Researcher: The target is a type II toxin-antitoxin system RelE/ParE family toxin from Marinimicrobium.

Target sequence: MSSKNVKAVRITPRAKNDLRDIWQYGAETWGEDQADTYFNTLFEAMEGLALEPGKGRTRPELLSQCSSYICGTHIIYYRERSNAVEILGVLHQRMDALSQLVKP

Starting minibinder: MSEEERLRRRAKRLIKAFAKRNPRYKDMYEVLAEFDFDDFEEMLNAAIIARRIYERYGIEAVRQALEAYREYKRLKRRR

Modelled complex:
């Protein structure tokens, strides 16, 4: 059984801002406890992607080696590297990934 | 209270919530909660690595790794 599956997570500046905005919106809308609970699901999803990067859907139309993973009402966009999973963005499911991540 | 301190407190609350939701790893997450992570990326990577150490070597190895990491960060800041 292979034991070499652990990759670091790298979070782009865009994705860091996405995560901050998601928490802030949830805290303002439903309170800090609900925002924390939802943020925990995002955190667990990213941890899971570090362990199993291949479980998302490939999205080559966005960027080479880009994949997406649905978590709650958001979609985590990421790219698998040799030693890391790079989180490119965390977008609400109604947002257009092409315009948000590729074309400003 | 500064916004940086507010964010660090939120990070600690998130880790403590993980401890409650994950009783198998409760002591690991409690040890992580005592660490002052600079941001969520650092926290997430620390949790990933700590879980691997914990599963193979147990809680004392996690404590030792975090203490070594804290000292490493302290020495780098002095440069």
């Amino acid at each position: 059984m292979s034991s070499k599956n652990v990759k670091a997570v790298r979070i782009t500046p865009r994705a860091k801002n996405d995560l901050r905005d998601i928490w802030q919106y949830g805290a303002e809308t439903w309170g800090e406890d609900q925002a924390d609970t939802y943020f925990n699901t995002l955190f667990e999803a990213m941890e899971g992607l570090a362990l199993e990067p291949g479980k998302g859907r490939t999205r080559p139309e966005l960027l080479s080696q880009c994949s997406s993973y649905i978590c709650g009402t958001h979609i985590i966009y990421y790219r698998e590297r040799s030693n890391a999973v790079e989180i490119l963005g965390v977008l609400h499911q109604r947002m257009d990934a092409l315009s948000q991540l590729v074309k400003p | 209270m500064s916004e940086e301190e507010r964010l660090r407190r939120r990070a600690k609350r998130l880790i403590k919530a993980f401890a409650k939701r994950n009783p198998r790893y409760k002591d690991m997450y409690e040890v992580l909660a005592e660490f002052d992570f600079d941001d969520f990326e650092e926290m997430l990577n620390a949790a990933i690595i700590a879980r691997r150490i914990y599963e193979r070597y147990g809680i004392e190895a996690v404590r030792q790794a975090l203490e070594a990491y804290r000292e490493y960060k302290r020495l780098k800041r002095r440069r």

Modeller: Every structure and outcome here comes from prediction rather than measurement.

Researcher: What do the binder swaps E3W and L44Y do in the first trial?

Modeller: Predicted binding is reduced. E3 originally forms a salt bridge with target R20, and L44 sits against target V9, F43, M46 and E47. The variant has no reliable placement, perhaps because the charge pair is gone or tyrosine crowds that patch.

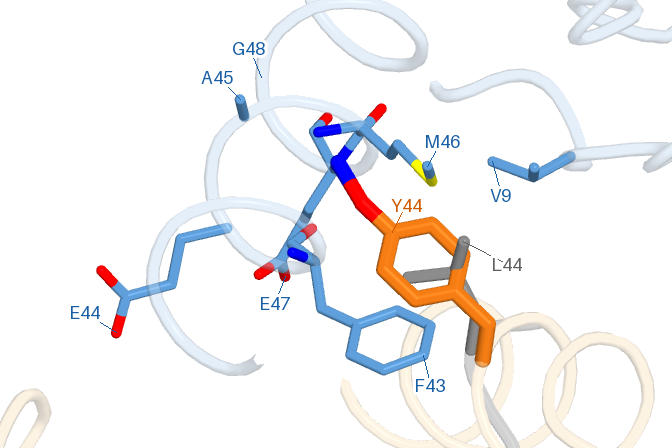
L44Y near target V9, F43, M46 and E47, with the old side chain gray, the new one orange and target residues blue. The close-ups each come from a single predicted structure, whose polar contacts are dashed; the discussion ignores those that don't recur across predictions.

Researcher: Back on the starting baseline, what about R21N with L44I?

Modeller: Predicted binding is essentially unchanged, so the baseline stays. Isoleucine keeps leucine's hydrophobic character and its neighbours, although binder A47 loses target F43. Position 21 only grazes the target either way.

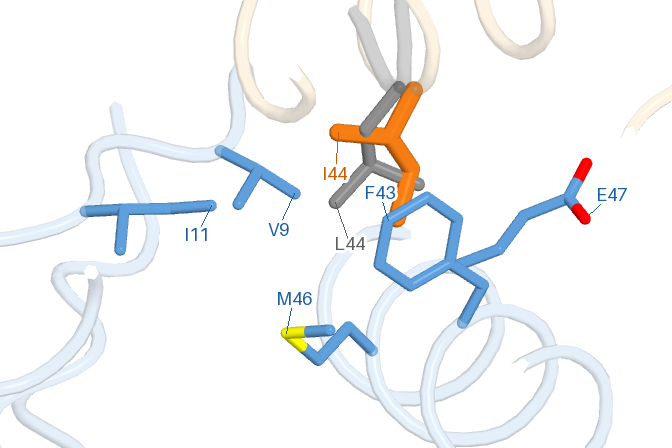
L44I beside target V9, F43, M46 and E47.

Researcher: And N45Q with R51Q, both in helix 3?

Modeller: The modelled interaction gets weaker. In the baseline, N45 hydrogen-bonds to the backbone of target V9, and R51 pairs with target E47. The new pose is uncertain, but glutamine may be too long for the first role and lacks the charge for the second.

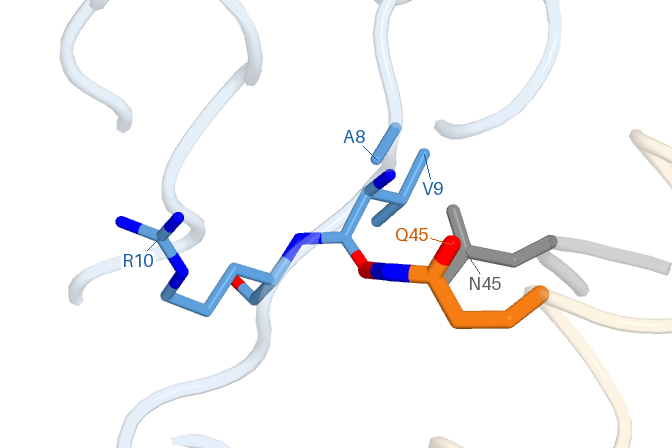
N45Q beside target A8, V9 and R10.

Researcher: How do L7I and E41Y fare?

Modeller: They are predicted to impair binding. L7 has no lasting contact, whereas E41 touches target R10 and I11, hydrogen-bonds to the I11 backbone and pairs with target K16. That makes E41Y the likelier cause, though no dependable pose emerges.

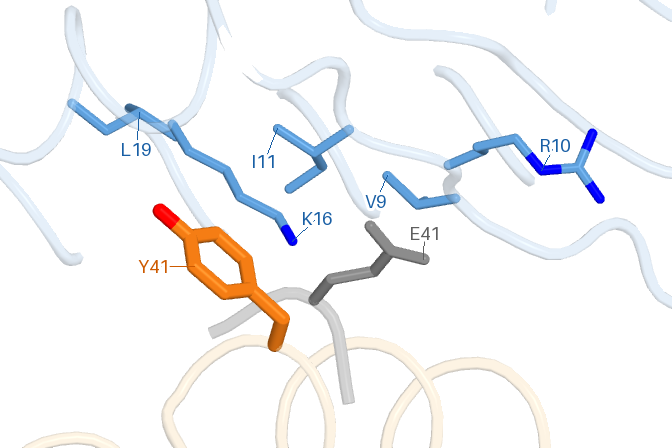
E41Y near target R10, I11 and K16.

Researcher: What happens with L14Y and N45V?

Modeller: The design is less likely to bind, by the model. L14, in helix 1, rests against target D36 and F39, where tyrosine may be too bulky. Valine cannot make asparagine's side-chain hydrogen bonds. With the pose unresolved, either could be responsible.

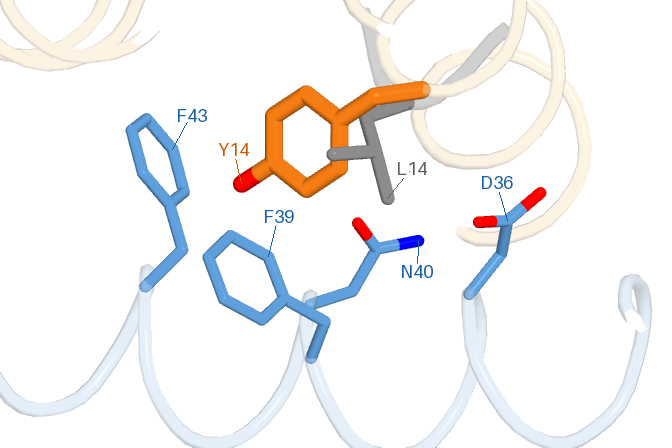
L14Y near target D36, F39, N40 and F43.

Researcher: What about L7R, R13Q and F40D together?

Modeller: Predicted binding is reduced, with no clear docking position. L7 has no stable partner to lose, but R13 bridges to target E32 and D36, and F40 lies against target F39. Removing a positive charge and setting a carboxylate beside an aromatic ring could both hurt.

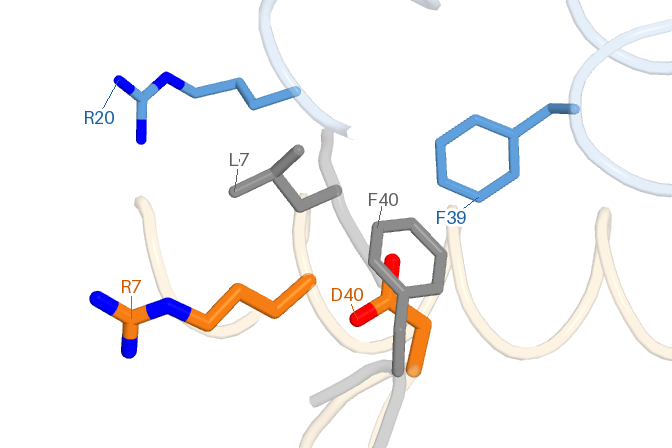
F40D and L7R with target R20 and F39.

Researcher: And F18I, R21Y and I48L?

Modeller: The modelled interaction is about as strong, and the baseline stands. Position 18 keeps target F43 but loses N40 and E44. Y21 hydrogen-bonds to target T37, and L48 reaches beyond target E47 to V9, I11 and F43. The binder shifts, losing its bonds to target R20 and the I11 backbone, so gains and losses may cancel.

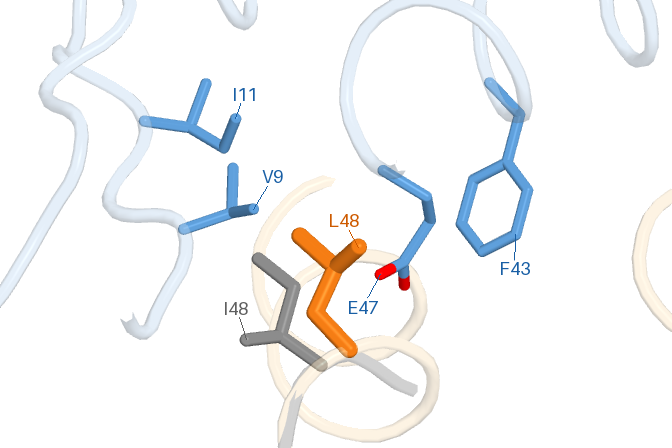
I48L near target V9, I11, F43 and E47, with the old binder laid onto the new pose.

Researcher: What do R10L and I59V do?

Modeller: Predicted binding is greatly improved, and this becomes the baseline. Leucine gives up arginine's salt bridge to target E32 but stays against target W23. Binder R13, A17 and F18 gain contacts with target W23, D36 and F39, respectively. A compact hydrophobic residue may seat helix 1 better. Position 59, in helix 4, makes no consistent contact, though its contribution is not tested separately.

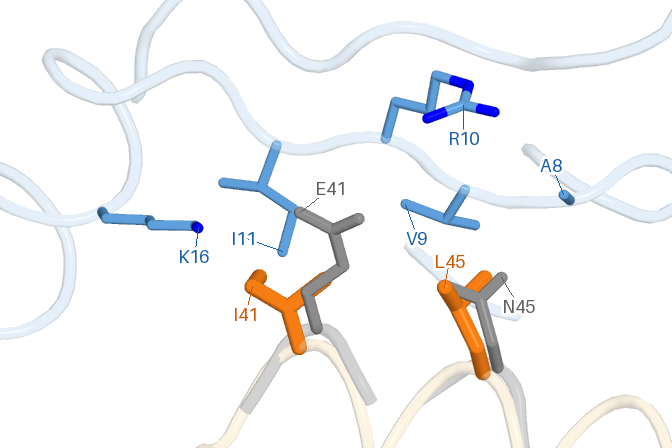
R10L is not part of this view, which shows E41I and N45L near target A8, V9, R10, I11 and K16, laid onto the earlier pose.

Researcher: Just before that trial, on the starting design, what comes of E41I with N45L?

Modeller: The modelled interaction gets weaker, with no settled pose, and neither swap is kept. E41 and N45 hydrogen-bond to the target backbone at I11 and V9, which hydrocarbon side chains cannot do. Hydrophobic replacements seem less suitable there than at binder position 10.

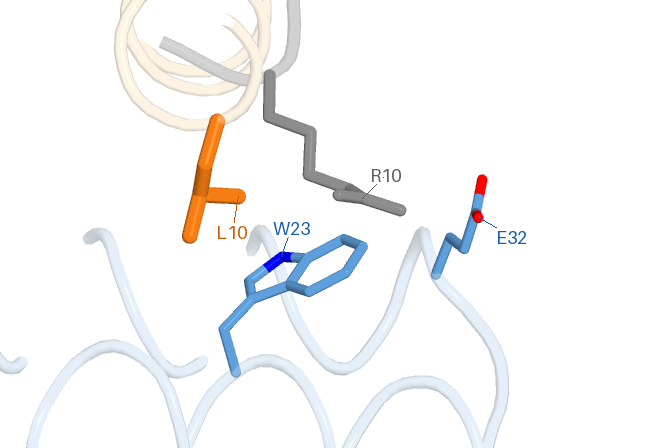
R10L beside target W23 and E32.

Researcher: On the baseline carrying R10L and I59V, what about L10M, E41G and I48P?

Modeller: Predicted binding falls sharply, and the placement becomes unreliable. Methionine might preserve L10's contact with target W23, but glycine removes the side chain that meets target R10 and I11. Proline, replacing I48 beside target E47, probably distorts helix 3.

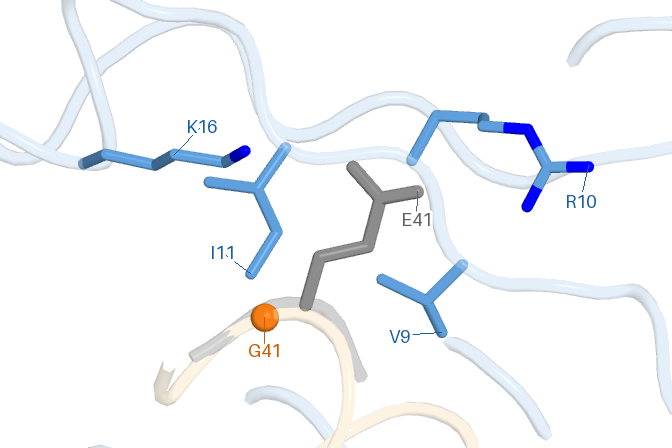
E41G near target R10, I11 and K16, with the variant laid onto the earlier pose.

Researcher: How do F18R, L44V and R52E turn out?

Modeller: They are predicted to improve binding, and all three enter the baseline. Position 18 trades aromatic contacts with target F39 and F43 for a hydrogen bond to target N40 and salt bridges to target E44 and E47. V44 retains target V9 and F43, while position 52 still touches target V6. Matching the acidic patch plausibly helps, but no swap is isolated.

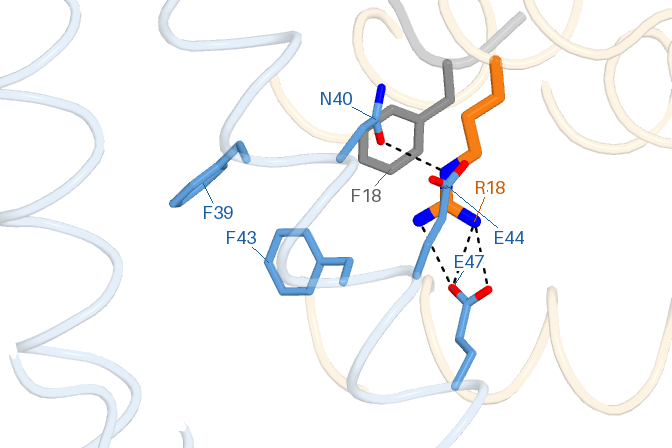
F18R among target F39, N40, F43, E44 and E47.

Researcher: And R21E with E41R?

Modeller: The design is far less likely to bind, by the model, and finds no convincing pose. R21 only brushes target T37, while E41 meets target R10 and I11. An arginine at 41 may be repelled by target R10 and K16.

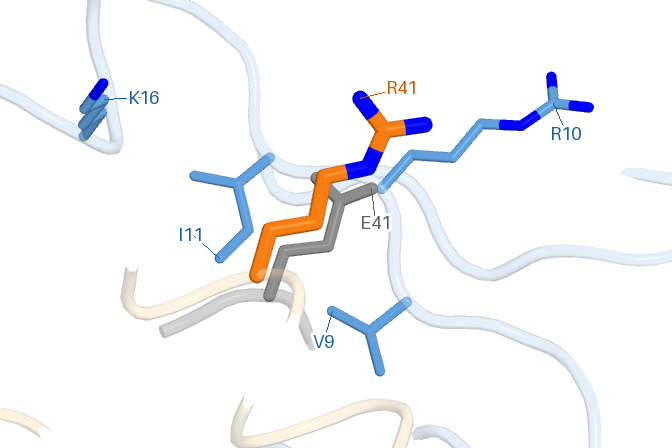
E41R near target R10, I11 and K16.

Researcher: What about R13L with E41W?

Modeller: The modelled interaction gets much weaker. Leucine cannot keep R13's salt bridge to target D36, and tryptophan puts a large ring where glutamate bonds to the backbone of target I11. Either may explain why no trustworthy pose remains.

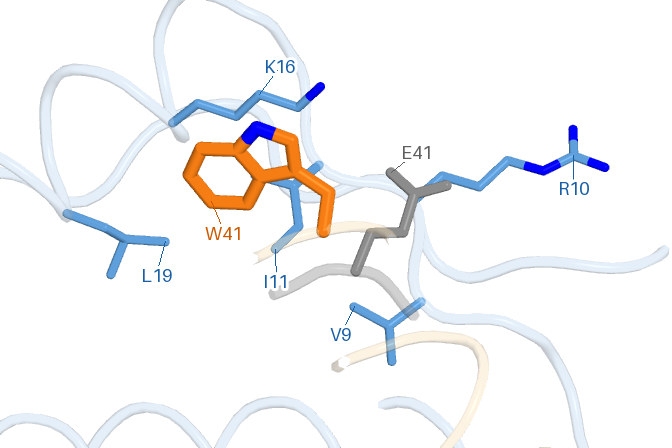
E41W near target R10, I11, K16 and L19.

Researcher: What follows from F40P and A46V?

Modeller: Predicted binding is improved, giving a new baseline. Position 40 loses target F39 but keeps F43, and 46 has no steady contact before or after. Binder R21 now engages target N40, T41 and E44, although L10 leaves target W23 and E41 loses its backbone hydrogen bond. Proline often suits the beginning of a helix, which may apply here in helix 3.

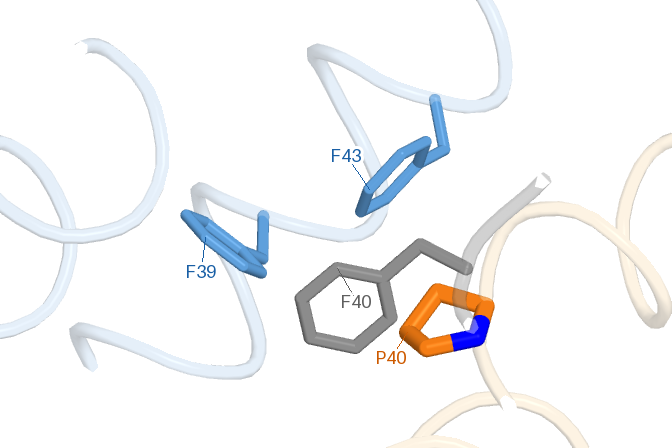
F40P beside target F39 and F43.

Researcher: How about L14F with R21H?

Modeller: They are predicted to impair binding severely. L14 lies against target D36, F39, N40 and F43, whereas phenylalanine exchanges D36 and N40 for target L19 and M46 as the binder shifts. Histidine loses R21's bonds to target T41 and E44, and binder E41 parts from target K16. The larger ring may displace these polar pairings.

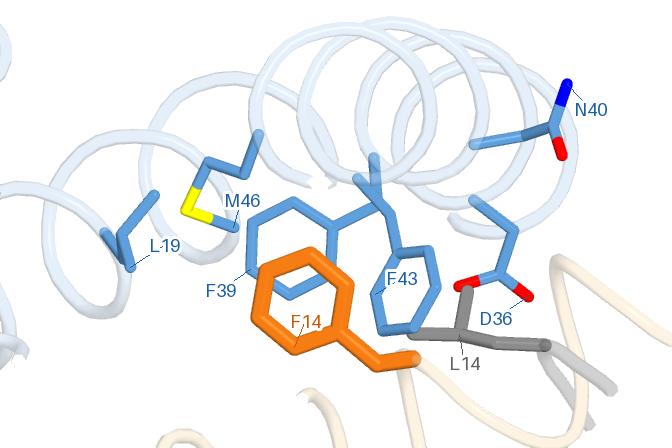
L14F among target L19, F39, F43 and M46.

Researcher: And E41K with R56S?

Modeller: Predicted binding is greatly reduced, leaving the pose undetermined. R56 has no regular partner, but E41 touches target I11 and pairs with target K16. Lysine would probably turn that attraction into repulsion.

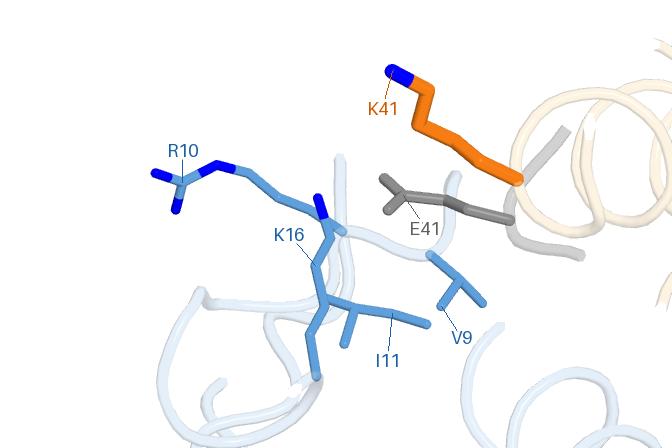
E41K near target R10, I11 and K16, with the variant laid onto the earlier pose.

Researcher: What do L10Q and A47P give?

Modeller: A much weaker modelled interaction. Position 10 still meets target F39, and 47 still skims target E47. Binder R21 loses target N40 and T41, while E41 regains its backbone bond, so contacts alone explain little. A polar residue against an aromatic ring, or proline within helix 3, may be the cost.

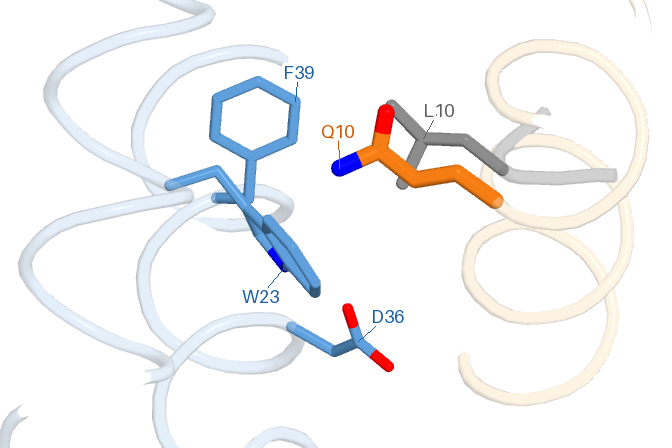
L10Q near target W23, D36 and F39.

Researcher: Which design comes out best overall?

Modeller: The one carrying R10L, F18R, F40P, L44V, A46V, R52E and I59V. Its interface is confidently modelled, and predicted binding is greatly improved over the start.

Final sequence: MSEEERLRRLAKRLIKARAKRNPRYKDMYEVLAEFDFDDPEEMVNVAIIAREIYERYGVEAVRQALEAYREYKRLKRRR

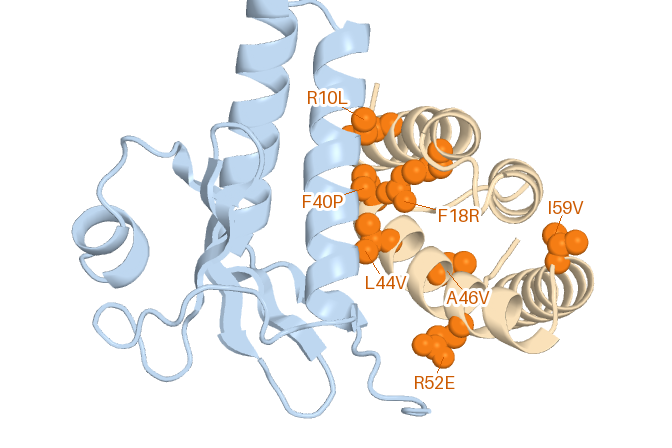
The final complex, with the target pale blue, the binder pale orange and side chains that differ from the start as orange spheres.

Researcher: What does this target want from a binder?

Modeller: The predictions favor compact nonpolar side chains at binder positions 10, 14, 40, 44 and 48, covering target F39, F43, V9 and V6. Around them, they favor arginines at 13, 18 and 21, facing target D36, E44 and E47. They also favor keeping binder E41 beside target I11 and K16, and N45 against the backbone of target V9. Every trial replacing either reduces predicted binding, though always alongside other swaps. With the same caveat, they argue against aromatic rings at binder 14 or 44, positive charge at 41, and proline in the middle of helix 3.